The target was a bacterial four helix bundle protein.

Target sequence: MNSQKIRNFKNLRIWQESIELVEEIYRITKKFPKEELYGIVNQIRRSAVSLPSNIAEGFVRYHNKEFRQFLFIALASSAEVETQLIVSSKLKYITKQKLDELSENIDKLNRMIMTLIKRL

Starting nanobody (both chains are numbered sequentially, with no antibody scheme): QVQLVESGGGLVQAGASLRLSCAASGSLSGIIILLLGWYRQAPGKQRELVAAIDSETGSTNYADSVKGRFTISRDRAKNMVYLQMNSLKPEDTAVYYCNFILRRGTRFSNSWGQGTQVTVSS

All structures and outcomes here were predicted by computation, and none was measured in an assay.

The first variant was F108N, in the binder's CDR3, where the phenylalanine packed against the target's L75, N110 and M114. If tested, it should come out far behind the starting design, which served as the initial template. The complex could no longer be modelled with confidence. That patch is mostly hydrophobic, and a small polar amide probably could not replace the surface buried by the ring.

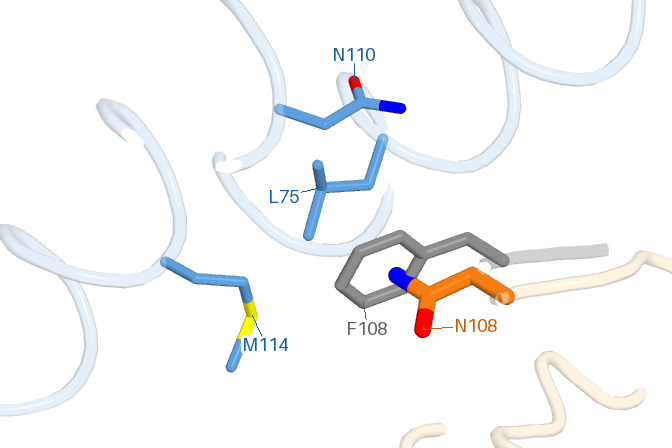
F108N laid onto the template's pose near target L75, N110 and M114, with the old side chain gray, the new one orange and target residues blue. In every panel, a dashed line is a polar contact in that particular model; the description keeps to bonds found in a majority of the models.

Also in CDR3, I101Q replaced an isoleucine that rested on the target's F72, I73 and A76. The swap was predicted to render the binder much less potent, and no reliable pose emerged. All three partners are nonpolar, so a glutamine buried among them would presumably give up its hydrogen bonds to water and get little in return.

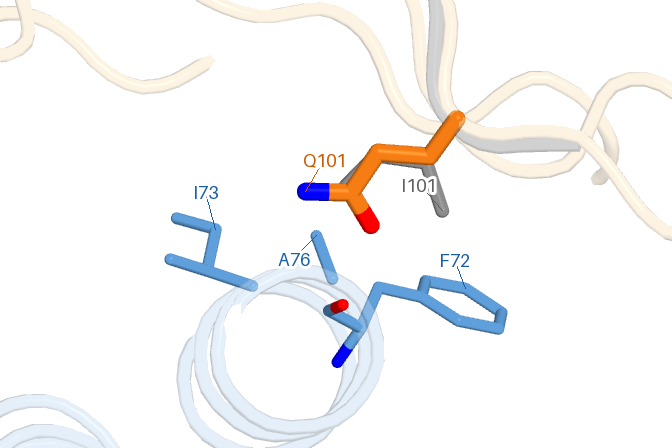
I101Q placed on the template's pose, with target F72, I73 and A76.

F108G removed the side chain that lay against the target's L75, N110 and M114. In terms of predicted binding, this made the binder far inferior to the template, again without a trustworthy pose. Glycine brings no polar side chain, so simply losing the ring's packing may have been enough, though a floppier loop could have added to the cost.

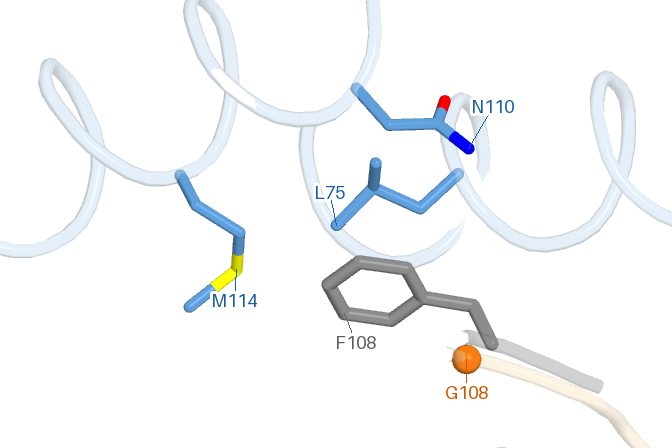
F108G superposed on the template's pose, with target L75, N110 and M114.

In CDR1, L35I exchanged a leucine that packed on the target's Q69 and F72 for its isomer. The model said this weakened the interface, and it could not place the binder confidently. Isoleucine is similarly hydrophobic but branches closer to the backbone, which suggested that shape mattered at this position.

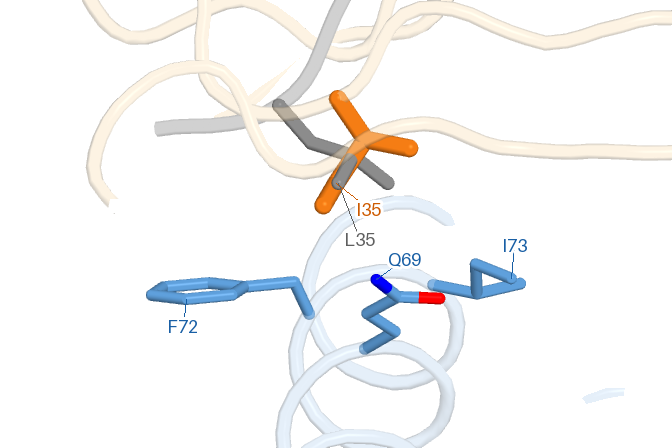
L35I with target Q69, F72 and I73.

Next door, L36M altered a binder residue with no consistent target contact. The variant was expected to come out ahead of the template if tested, and it became the new template. The methionine made no steady contact either, but elsewhere the binder's N61 gained a hydrogen bond to the target's R61, while the binder's E56 lost its salt bridge to the target's R68. A small repacking within the nanobody may have shifted its seating, though the contacts did not establish why that helped.

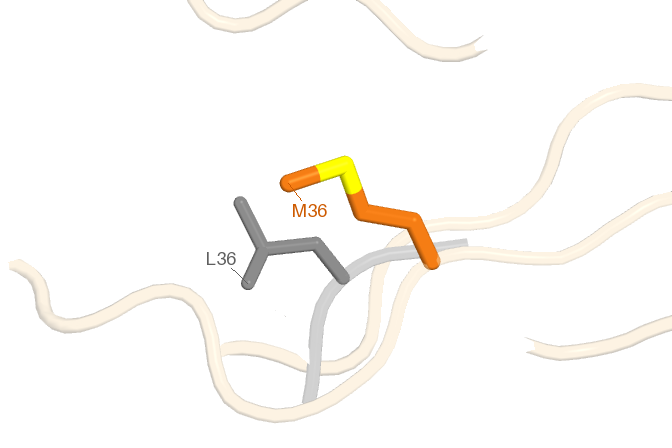
Close-up of L36M, with no target residue near enough to draw.

D54R reversed a charge in CDR2, where the aspartate had bridged to the target's R68 in the starting design and now only grazed R68, Q69 and F72. The prediction was a far less potent binder, with no dependable pose. Light as the contact had been, the swap put a long, positive side chain near the target's arginine, so repulsion and crowding were both plausible causes.

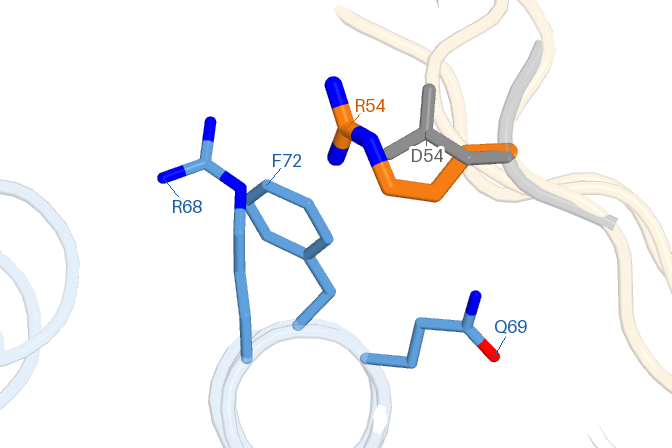
D54R laid onto the template's pose, with target R68, Q69 and F72.

L35H returned to the CDR1 leucine, which in this template sat against the target's Q69 and I73. For modelled binding, the variant was greatly inferior to the template, and its placement was uncertain. A flat, polar imidazole was probably a poor match for a spot where even isoleucine had fallen short.

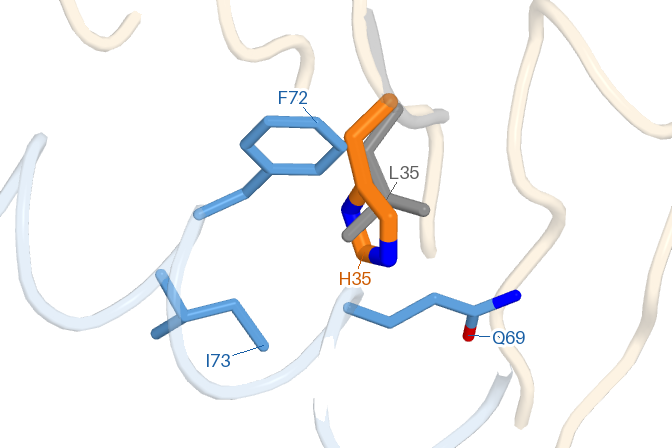
L35H placed on the template's pose, with target Q69, F72 and I73.

L35P put proline in place of the same leucine, between the binder's backbone and the target's Q69 and I73. According to the model, the interface weakened severely, and no convincing pose remained. Proline lacks leucine's reach and also removes a backbone NH, so it may have disturbed both the packing and the local fold.

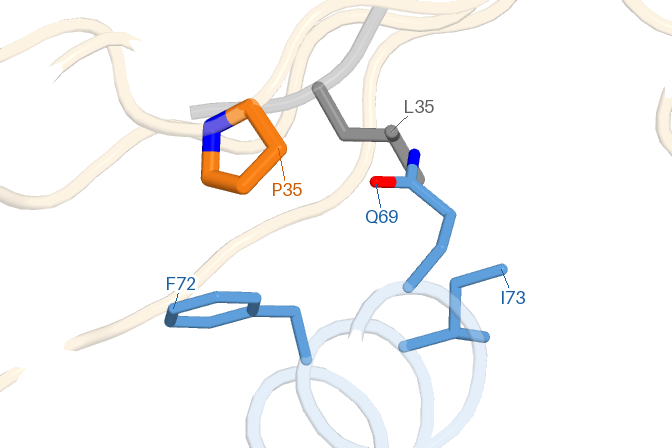
L35P with target Q69, F72 and I73.

In CDR2, S59L enlarged a serine that leaned on the target's K65 and hydrogen-bonded through its backbone to the target's Q69. Put to a test, this variant should fall behind the template. Leucine kept both interactions, so no lost contact explained the result. A bulky, greasy side chain may simply have suited these polar surroundings less well than a small hydroxyl.

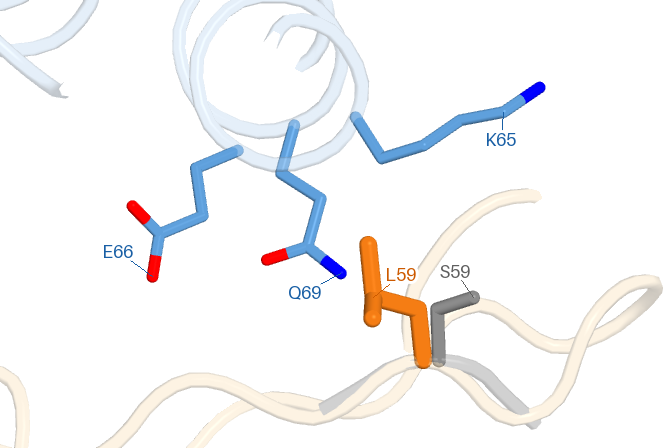
S59L with target K65, E66 and Q69.

A52D introduced a charge at a CDR2 alanine that only brushed the target's Q69. It was computed to make the binder much less potent, and the model settled on no credible pose. The alanine probably occupied a tight, sheltered space, with little room for a carboxylate or the water it needs.

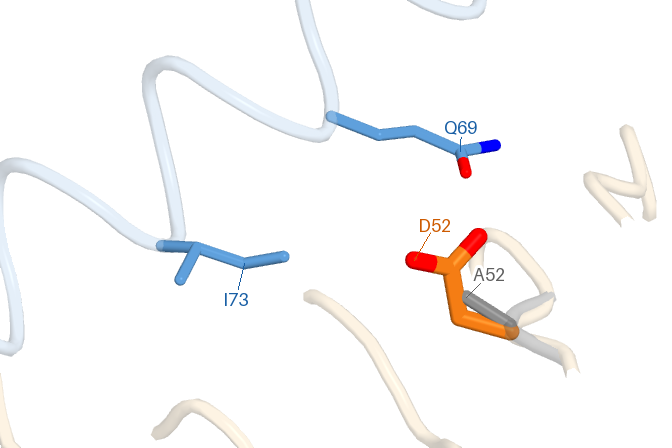
A52D superposed on the template's pose, with target Q69 and I73.

Back in CDR1, L34V shortened a leucine that packed against the target's F72. In predicted binding, it made the binder superior to the template, and it was carried forward alongside L36M. Valine still touched F72, and the binder's F108 now packed on that ring too. The smaller side chain may have let CDR1 and CDR3 close more snugly around it.

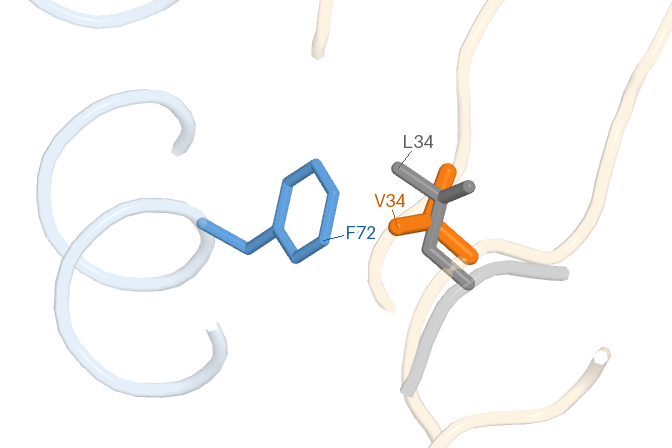
L34V with target F72.

S109P changed a CDR3 serine that made only glancing contact with the target's A76. The model indicated a much weaker interface and gave no reliable pose. With so little contact to lose, the backbone was the likelier explanation. Proline would constrain the loop between the binder's F108 and N110, both of which engaged the target in the starting design, the latter by a hydrogen bond to E80.

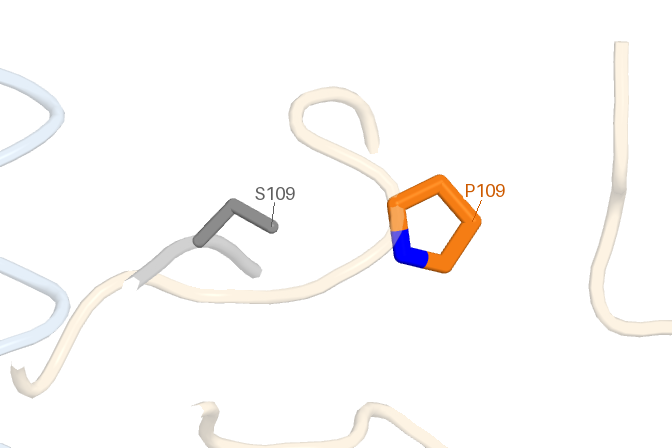
S109P laid onto the template's pose, with no target residue within drawing range.

I33V trimmed a CDR1 isoleucine that had no lasting contact with the target. If tested, it should come out about level with the template, and it was not kept. Valine likewise stayed off the target, and preserving a branched hydrophobic side chain was apparently enough here.

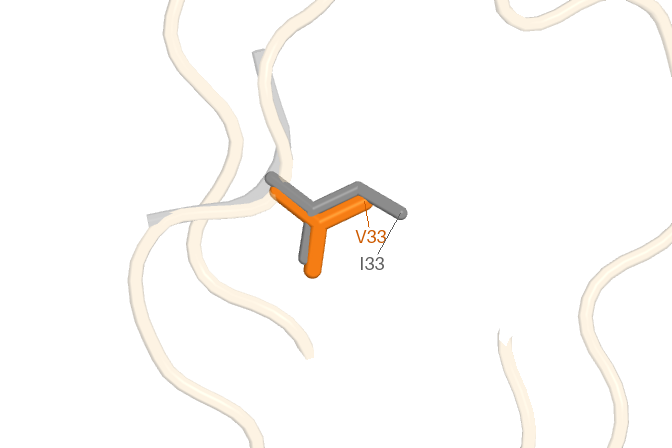
Close-up of I33V, with no target residue close enough to show.

L35S put a small hydroxyl side chain where the binder's leucine met the target's Q69 and I73. This was predicted to leave the binder far less potent, and the pose became unreliable. Serine, histidine, proline and, less severely, isoleucine had now all fallen short, pointing to a need for leucine's particular combination of reach, shape and hydrophobicity.

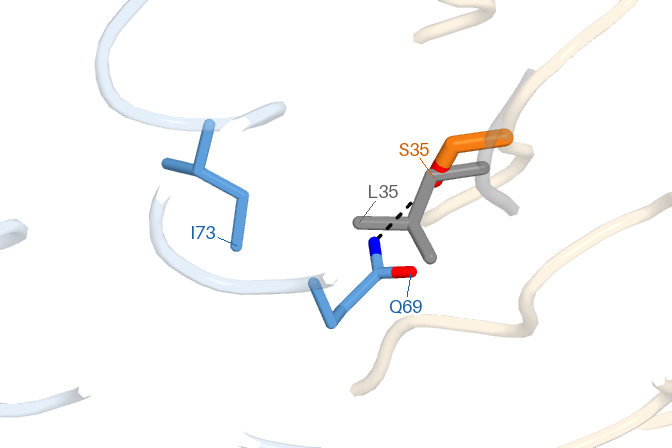
L35S with target Q69 and I73.

S109A took the hydroxyl off the CDR3 serine that skimmed the target's A76. As far as modelled binding went, the variant was on par with the template, which stayed unchanged. Alanine made the same faint contact. The hydroxyl thus seemed dispensable, supporting the idea that proline's cost had come from the backbone.

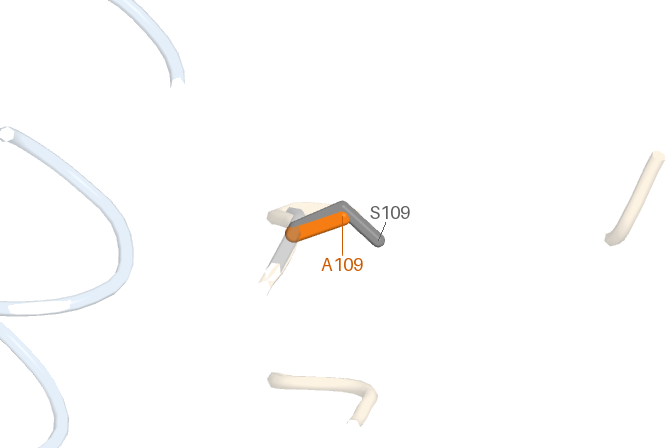
Close-up of S109A, with no target residue near enough to appear.

F108M substituted a flexible thioether for the binder's ring, which by now packed on the target's F72, L75 and M114. The model said the interface weakened, though less drastically than with asparagine or glycine. Methionine held on to F72 and L75 but lost M114. Hydrophobic bulk evidently did part of the job, while spanning the whole patch seemed to take the broader aromatic ring.

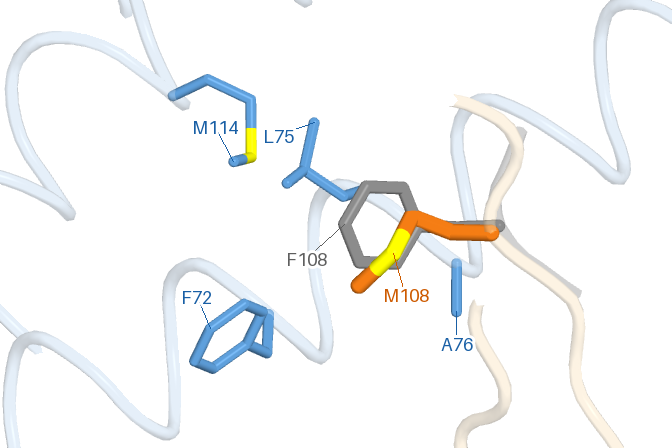
F108M with target F72, L75, A76 and M114.

In CDR2, T57D replaced a threonine that had no steady partner on the target. In a test, this variant would be expected to finish ahead of the template, and it took over that role. The aspartate formed salt bridges with the target's K65 and R68. These basic residues sit about one helical turn apart, so a single carboxylate could reach both, which probably accounted for the gain.

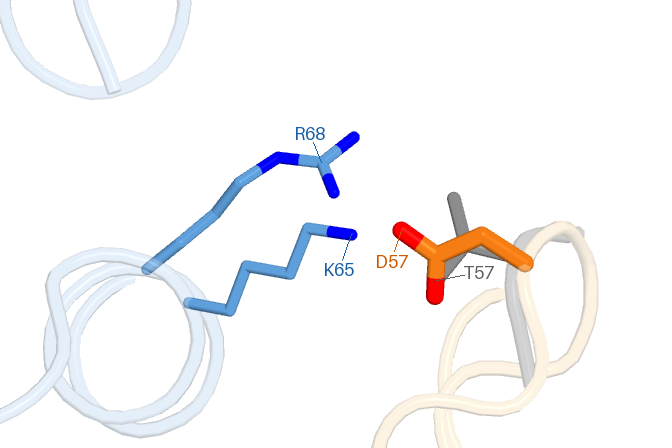
T57D with target K65 and R68.

R107D reversed the charge of a CDR3 arginine that had begun in a salt bridge with the target's E82 but now only just reached it. The swap was predicted to render the binder less potent and was not adopted. Aspartate made no consistent contact with the target. Even a loosely placed arginine may have offered some attraction to this acidic area, whereas a carboxylate would be repelled.

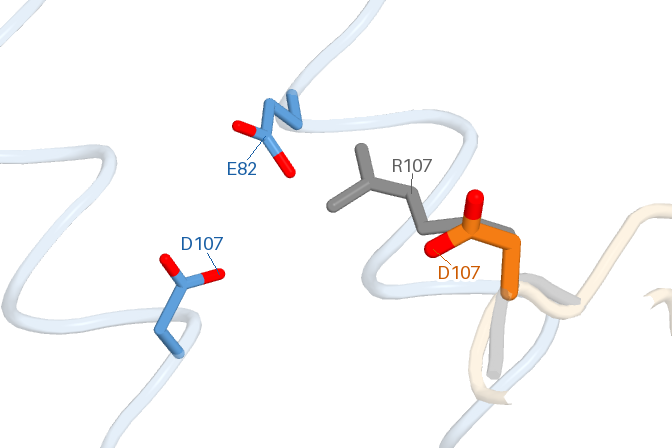
The binder's R107D swap, with the target's E82 and D107.

The best design overall combined L34V, L36M and T57D. It had a confidently modelled interface and was predicted to bind far better than the starting nanobody.

Final sequence: QVQLVESGGGLVQAGASLRLSCAASGSLSGIIIVLMGWYRQAPGKQRELVAAIDSEDGSTNYADSVKGRFTISRDRAKNMVYLQMNSLKPEDTAVYYCNFILRRGTRFSNSWGQGTQVTVSS

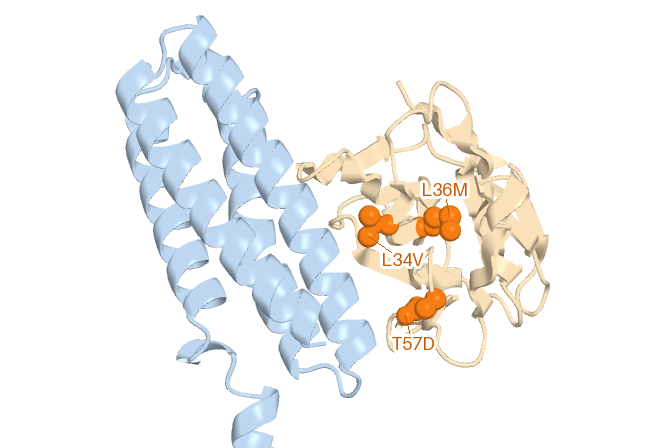
The whole final complex, with the target pale blue, the binder pale orange and side chains that differ from the start as orange spheres.

Taken together, the predictions favored a closely fitted hydrophobic centre around the target's F72, I73, L75, A76 and M114. On the binder, that meant a compact valine at 34, leucine specifically at 35, a nonpolar isoleucine at 101 and an aromatic ring at 108. Methionine was preferred over leucine at 36, apparently for an indirect reason.

Around that centre, the predictions favored complementary charges and small polar groups. In the final model, the binder's D54 bridged to the target's R68, and D57 to both K65 and R68, while the binder's S59 packed on K65 and hydrogen-bonded to Q69. Arginine at binder position 107 was preferred over aspartate near the target's E82. Other contacts were never probed by a swap: the binder's L49 on the target's F70, its N61 and the backbone of Y62 with the target's R61, and its N110 with the target's E80.

The predictions disfavored polar or undersized replacements at binder positions 35 and 108, glutamine at 101, aspartate at 52, arginine at 54, leucine at 59, and proline at 35 or 109. Conservative trimming at 33 and 109 made little difference, but light contact alone did not make a position safe to change, since charge, room and backbone geometry still appeared to matter there.